Side-chain swaps in a minibinder against a Halobacteriales DUF35 protein

The starting design is an 85-residue minibinder that sits along the strands of a DUF35 domain-containing protein from Halobacteriales.

Target: MTDGRLTTAGWQDALGDGRLLGQECADCGHVTAAPKAACARCGSRALETVELPEEGTVYSATRIEVAPEGFDAPYRVGIVTLGDGRVMARLEGDADIGEAVSFRGASSTPEGPAPLFG

Starting binder: DNFSFNYYFLLFLKQLIKGEPAVVAKKDDYVVIVKEVPDKKGRKVRVETEMPDDLFDKIMDFKEKAKQSGVSEEEIMEFKDKIID

Predicted complex (target, then binder):
């Protein structure tokens, strides 16, 4: 049985429980992590909530360096390919583009919880 | 989106679209792009992105089209959603 339409609150609740949810378009098969009202690829509203794969590869990696005043360690974020979809996530460790990473649950960020991969 | 990567990536993307210098290295399958962007307190934050060539090419194509007619914040958000998320 599939869940109803995925909301931001539902996505965040699942993430807090260690579940990584996304949406699959019934018309074109495109998969997204962030909740949307319509498929980003084809515009269909026929979206189904699915569990995303928890193993993937780094598609893009970003290092954000904080000024010394803050004393926060630089942190890495990126885009991880999960099967046919992609997710924006915090990256633990030093994996580069094309290298494998696994879902590790939720990570706190200054703007709220995010998926963690490493 | 609800995490800091989306915020900083959007600012980073806007700076690429506006034509500011960005590429500091070119590798086999990707480029390395460095920008200093403001945090919410106005302090400079260094952001370094390893970006695959296909994504970079899509961004540069969008930038060229935007130079011809300008671009709104909404159009940038739609572009981001189509190519990244």
């Amino acid at each position: 049985m599939t869940d109803g339409r995925l909301t931001t609150a539902g996505w965040q609740d699942a993430l807090g429980d260690g579940r990584l949810l996304g949406q699959e378009c019934a018309d074109c098969g495109h998969v997204t992590a962030a909740p949307k009202a319509a498929c980003a690829r084809c515009g269909s509203r026929a979206l189904e909530t699915v569990e995303l794969p928890e193993e993937g590869t780094v598609y893009s990696a970003t290092r954000i360096e904080v000024a010394p005043e803050g004393f926060d360690a630089p942190y890495r974020v990126g885009i991880v390919t999960l099967g046919d979809g992609r997710v924006m996530a915090r990256l633990e460790g030093d994996a580069d583009i094309g290298e494998a990473v696994s879902f590790r649950g939720a990570s706190s960020t200054p703007e709220g919880p995010a998926p963690l991969f490493g | 989106d609800n995490f800091s990567f989306n915020y900083y990536f959007l600012l980073f993307l806007k700076q690429l679209i506006k034509g500011e210098p960005a590429v500091v290295a070119k590798k086999d399958d990707y480029v390395v792009i460095v920008k200093e962007v403001p945090d919410k307190k106005g302090r400079k934050v260094r952001v370094e992105t390893e970006m695959p060539d296909d994504l970079f090419d899509k961004i540069m194509d969008f930038k060229e089209k935007a130079k011809q007619s300008g671009v709104s914040e909404e159009e940038i958000m739609e572009f981001k959603d189509k190519i990244i998320d």

The binder's third strand pairs with the target stretch from Ala61 to Glu65. From its first helix, Phe5 rests on target Thr62, Val77, Gly78, Ile79 and Met88. Binder Leu55 meets target Tyr59, while binder Asp81 and Asp85 form salt bridges with target Lys36. All structures and outcomes here are computed predictions of the interface, not measurements. Each mutant is compared with the parent, the best design up to that point.

1. Swapping glutamate 48 to glutamine and isoleucine 84 to methionine leaves predicted binding about the same. Gln48 keeps the backbone pairing with target Arg63 and removes a negative charge near target Glu65. Met84, in the third helix, adds target Arg86 and Val87 to its contacts with Ile79 and Met88. These apparent gains bring no net benefit, and the parent stays.

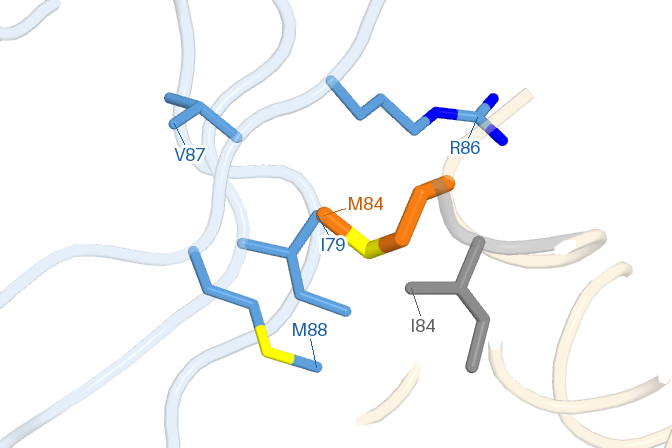
Isoleucine 84 to methionine, with the old side chain in gray, the new one in orange, and target Ile79, Arg86, Val87 and Met88 in blue. These views use one predicted model apiece and draw its polar contacts as dashes; the text goes by what most predictions agree on, which may be fewer bonds.

2. With phenylalanine 5 to aspartate, the modelled interaction gets stronger. The ring's contacts with the largely hydrophobic patch around target Val77, Ile79 and Met88 disappear, and Asp5 finds no consistent partner. The contacts do not explain the gain, although removing a bulky ring may let the first helix settle differently. This mutant becomes the parent.

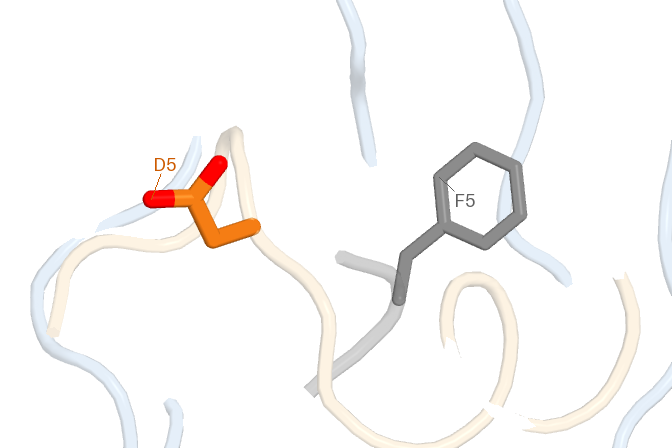
Phenylalanine 5 to aspartate, with the old binder overlaid on the new pose and no target residue near enough to draw.

3. Tyrosine 8 to valine, together with methionine 51 to leucine, gives a poorer predicted binder. Val8 still meets target Ile64, and Leu51 in the third strand only grazes target Ser60 and Ile97, as methionine did. Binder Phe3 trades target Ala114 for Phe71. Losing the aromatic surface may matter, but the swaps cannot be separated, and neither is kept.

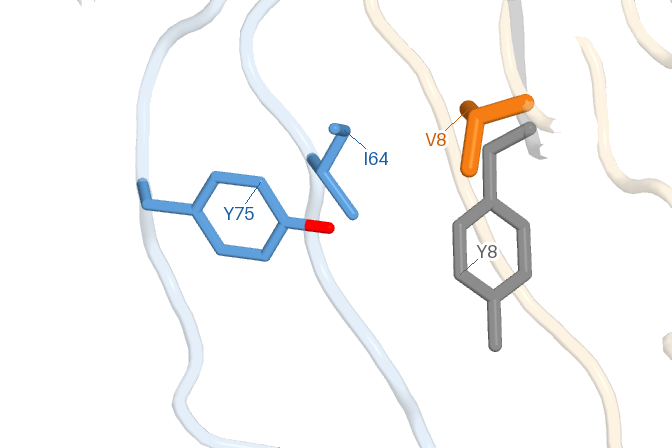
Tyrosine 8 to valine, beside target Ile64 and Tyr75.

4. Aspartate 85 to arginine is predicted to be tolerated, with no real gain. The binder's last residue keeps its contact with target Ala40, lets go of His30 and Thr32, and places a positive charge near Arg41. That so little follows from reversing the charge suggests that this terminus contributes only modestly. Aspartate is retained.

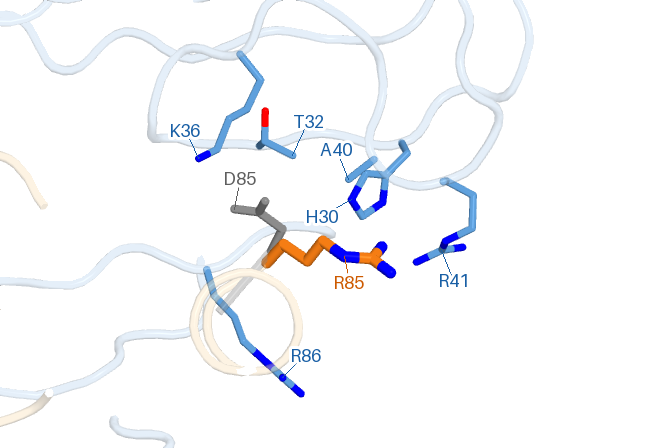
Aspartate 85 to arginine, among target His30, Thr32, Lys36, Ala40, Arg41 and Arg86.

5. Predicted binding is stronger with leucine 55 to methionine and isoleucine 83 to valine. In the second helix, leucine touched only target Tyr59, whereas the longer, flexible methionine also reaches Ser60 and Ile79. Val83 preserves a backbone hydrogen bond to target Arg86. The binder resettles, bringing its Tyr7 against target Thr109, Pro110 and Glu111 and moving its Tyr8 off Ile64. Methionine's reach is a plausible cause, but the credit belongs to the pair, and both swaps enter the parent.

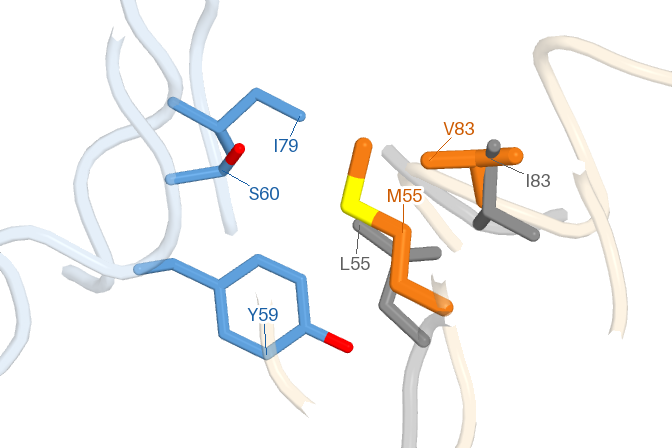
Leucine 55 to methionine and isoleucine 83 to valine, with target Tyr59, Ser60 and Ile79.

6. The mutant carrying aspartate 1 to asparagine and valine 47 to isoleucine is a poorer predicted binder. Asn1 brushes target Ala34, where aspartate had no regular partner. In the third strand, Val47 lay against target Arg63 and Glu65, but Ile47 only skims Thr62 and Arg63. The binder moves and its Tyr7 leaves the target loop at Thr109 to Glu111. Both swaps are dropped.

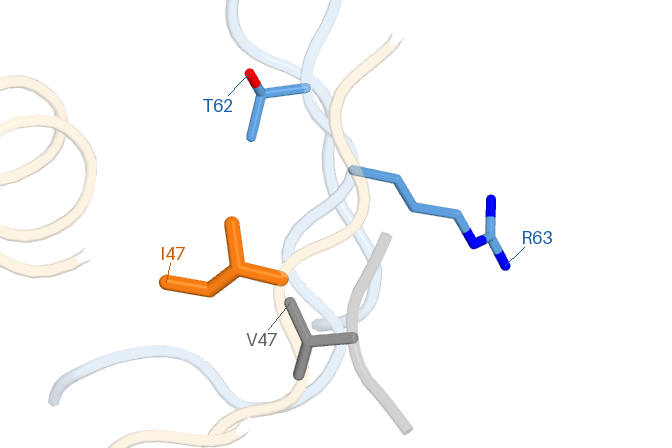
Valine 47 to isoleucine near target Thr62 and Arg63, with the old binder overlaid on the new pose.

7. Lysine 44 to proline with aspartate 85 to asparagine makes little difference to the modelled interaction. Position 44, in the third strand, stays clear of the target. Neutral Asn85 gives up the salt bridge to target Lys36 and hydrogen bonds to Thr32 and Arg41, while remaining by His30 and Ala40. The terminal negative charge again looks dispensable, and the parent is unchanged.

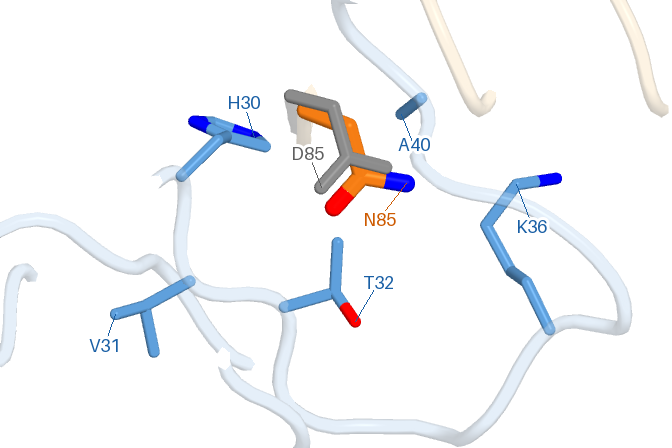
Aspartate 85 to asparagine, with target His30, Val31, Thr32, Lys36 and Ala40.

8. On its own, valine 47 to isoleucine is predicted to be damaging. Ile47 loses target Glu65 and makes only glancing contact with Thr62, Arg63 and Ile64, while binder Tyr7 again leaves its loop. This swap could therefore account for the loss in mutant 6. Even one added methylene seems to disturb the fit beside the target strand, so valine stays.

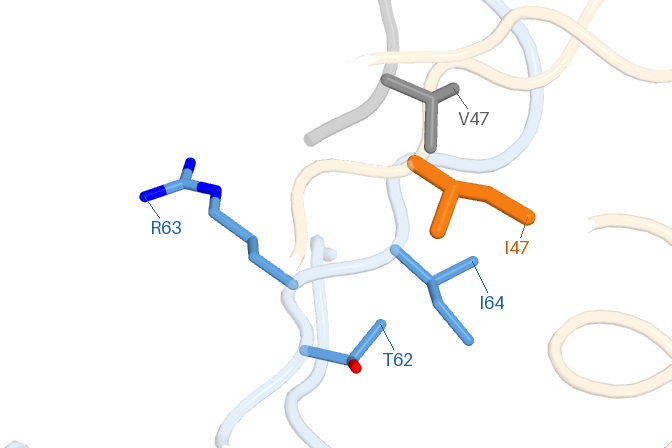
Valine 47 to isoleucine beside target Thr62, Arg63 and Ile64, with the old binder superposed on the new pose.

9. The modelled interaction gets weaker with valine 47 to tryptophan. The indole lies on target Thr62 and Ile64 in place of Arg63 and Glu65. Backbone hydrogen bonds form between the strands, but binder Tyr7 loses target Thr109 and Pro110, and binder Tyr8 loses Tyr75. As with isoleucine, extra bulk appears to displace the binder, and the swap is discarded.

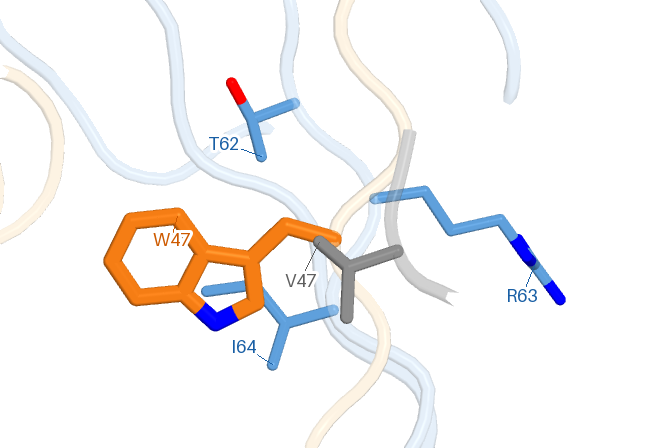
Valine 47 to tryptophan beside target Thr62, Arg63 and Ile64, with the old binder superposed on the new pose.

10. Combining phenylalanine 12 to tyrosine with tyrosine 30 to methionine makes predicted binding weaker. Phe12, in the first helix, sat on target Ala61, Thr62 and Met88. Tyr12 loses Ala61, adds Ile79 and hydrogen-bonds to Ser60, while Met30 keeps its loop's contact with target Ile97. Burying a hydroxyl may cost more than the new bond repays, or the ring at position 30 may be missed. Neither swap is carried forward.

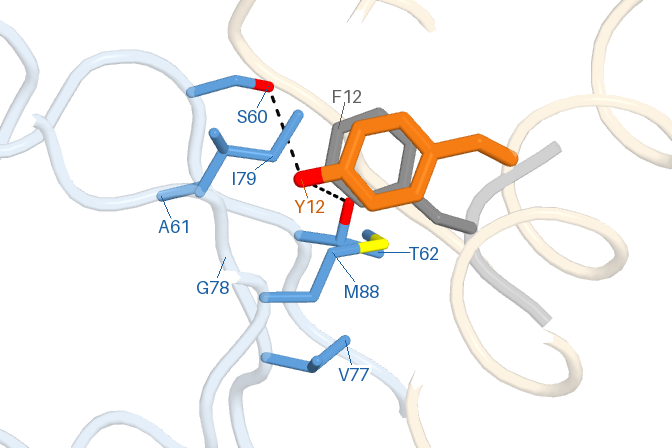
Phenylalanine 12 to tyrosine, with target Ser60, Ala61, Thr62, Ile79 and Met88 among its surroundings.

11. Glutamine 15 to asparagine yields a poorer predicted binder. From the first helix, Gln15 hydrogen-bonds to target Thr62 and the backbone of Arg63. Asparagine offers the same amide on a shorter arm and makes neither bond, which suggests that reach is what matters. The binder also slips, losing its Tyr7 contacts. Glutamine is kept.

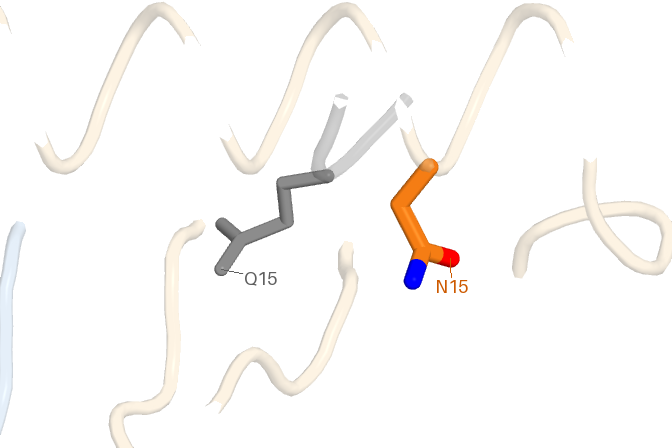
Glutamine 15 to asparagine, with the old binder overlaid on the new pose and no target residue within drawing range.

12. With asparagine 2 to histidine and threonine 49 to leucine, the modelled interaction gets much weaker. Position 2 only brushes target Glu111 in either form. Leu49, in the third strand, still touches target Thr62 but lacks the hydroxyl that hydrogen-bonded to it. The binder shifts, losing its Tyr7 contacts as its Asp5 gains a salt bridge to target Arg90. The missing hydroxyl is the likelier cause, though it is not isolated, and the parent stands.

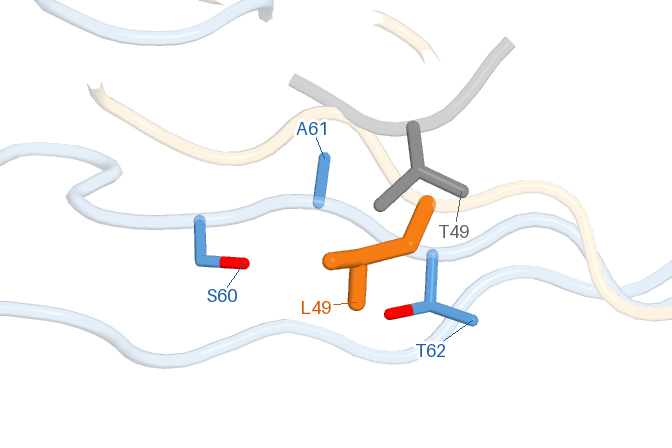
Threonine 49 to leucine, next to target Ser60, Ala61 and Thr62.

13. Tyrosine 8 to tryptophan plus glutamate 48 to lysine is predicted to be severely damaging. In this parent, Tyr8 nestles among target Tyr75, Val77, Met88, Ala89, Arg90, Thr109 and Ala114 and hydrogen-bonds to Ser107. Trp8 leaves that pocket for Ile64, and binder Tyr7 is dislodged too. Lys48 gains a backbone pairing with target Arg63, which glutamate only grazed. Tryptophan is probably too large for the pocket and lacks the hydroxyl, although the lysine may contribute. Both are rejected.

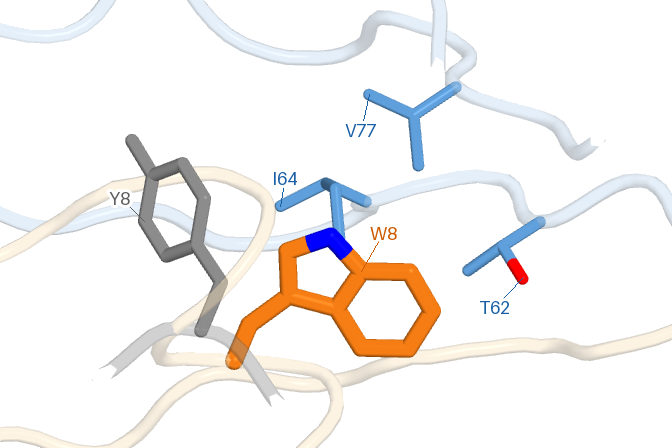
Tyrosine 8 to tryptophan near target Thr62, Ile64 and Val77, with the old binder overlaid on the new pose.

14. Predicted binding is weaker for valine 37 to isoleucine with aspartate 81 to glutamate. Val37, in the second strand, touched target Glu65, and Ile37 does not. Glu81, in the third helix, preserves the salt bridge with target Lys36 and lies against that lysine. The binder repositions and its Tyr7 contacts go. Since the charge pair survives, position 37 is the more likely source of the loss. Neither swap is retained.

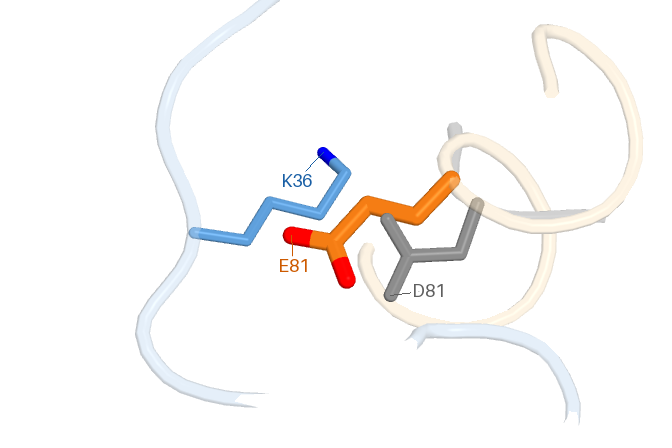
Aspartate 81 to glutamate, with target Lys36.

15. Tyrosine 30 to asparagine and methionine 55 to isoleucine together give a far poorer predicted binder. Asn30 still meets target Ile97, but a small polar amide is a less natural partner for it than a ring. Branched Ile55 touches only target Tyr59, giving up Ser60 and Ile79, and binder Phe12 loses Thr62 and Met88. This fits a need for reach at position 55, though either swap could be responsible. The parent is kept.

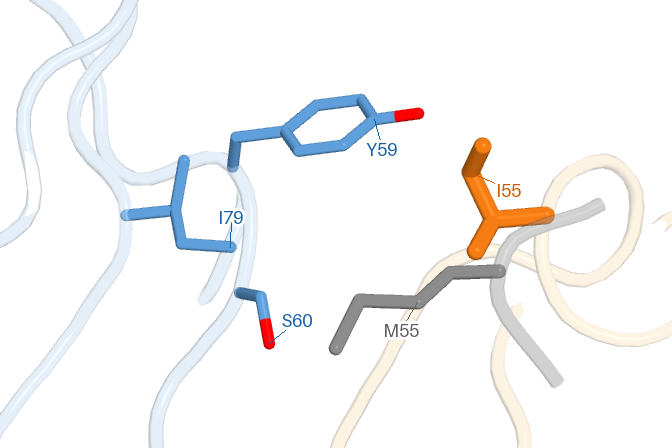
Methionine 55 to isoleucine, with target Tyr59, Ser60 and Ile79.

16. Valine 37 to alanine makes the modelled interaction much weaker. Ala37 loses target Glu65, and the binder moves, giving up its Tyr7 contacts while its Arg43 and Lys44 engage target Val66, Asp72 and Ala67. With isoleucine also losing Glu65, valine's particular size may help to seat this part of the binder. Valine remains.

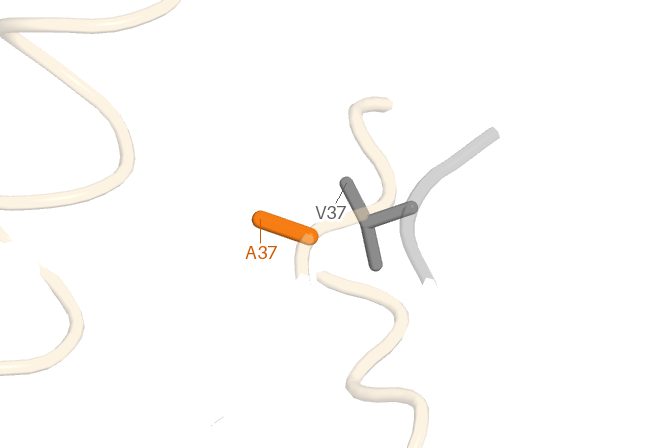
Valine 37 to alanine, with the old binder superposed on the new pose and no target residue near enough to show.

17. Aspartate 1 to tyrosine with valine 83 to tyrosine is predicted to be tolerated, without improvement. Tyr1 grazes target Glu111, and Tyr83 loses the backbone hydrogen bond to target Arg86. Binder Tyr7 leaves its loop, but binder Phe3 settles on target Val77, Met88 and Ala89, perhaps compensating. The Tyr7 contacts are thus not indispensable, and the parent stays.

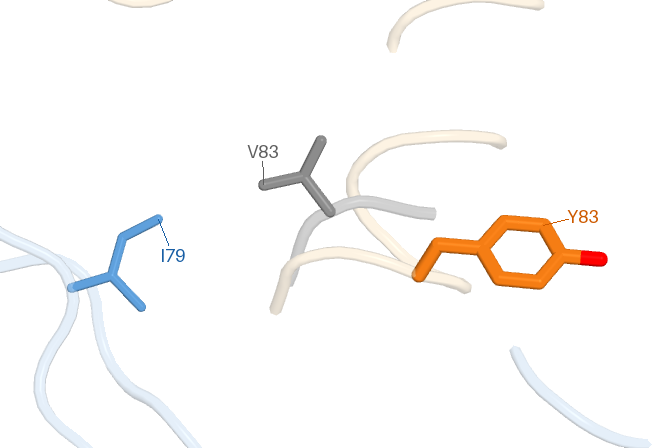
Valine 83 to tyrosine, with target Ile79.

The best design overall is mutant 5, which carries phenylalanine 5 to aspartate, leucine 55 to methionine and isoleucine 83 to valine. It is a far better predicted binder than the start, with a confidently modelled interface. Its Asp5 now touches target Ala34 and Met88 and hydrogen-bonds to the Met88 backbone.

Final binder: DNFSDNYYFLLFLKQLIKGEPAVVAKKDDYVVIVKEVPDKKGRKVRVETEMPDDMFDKIMDFKEKAKQSGVSEEEIMEFKDKVID

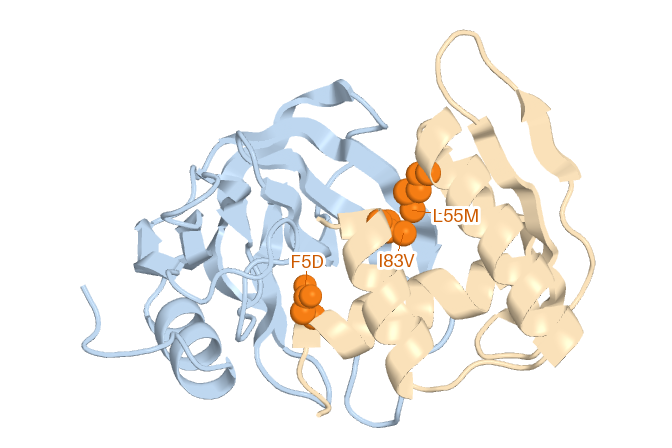
The final complex, with the target in pale blue, the binder in pale orange and the side chains that differ from the start as orange spheres.

The predictions favor a binder that follows the target strand from Tyr59 to Glu65 while its first helix covers the surface around Met88. Along the strand, they favor compact valines at binder positions 37 and 47, beside target Glu65, and hydrogen-bonding partners for target Thr62: a full-length glutamine at 15 and probably threonine at 49. In the helix, they favor aspartate over phenylalanine at 5. Evidence from paired swaps also points to tyrosine at 8 for the pocket by target Ser107, phenylalanine at 12, an aromatic ring at 30 against target Ile97, and a flexible methionine at 55 reaching toward Ile79.

The swaps to avoid, by these predictions, are those that enlarge position 47, resize 37, shorten 15 or replace the tyrosine at 8. Binder Tyr7 on the target's Thr109 to Glu111 loop marks the preferred pose, although one mutant manages without that contact. The binder's termini are more permissive, and added contacts or salt bridges do not by themselves make predicted binding stronger.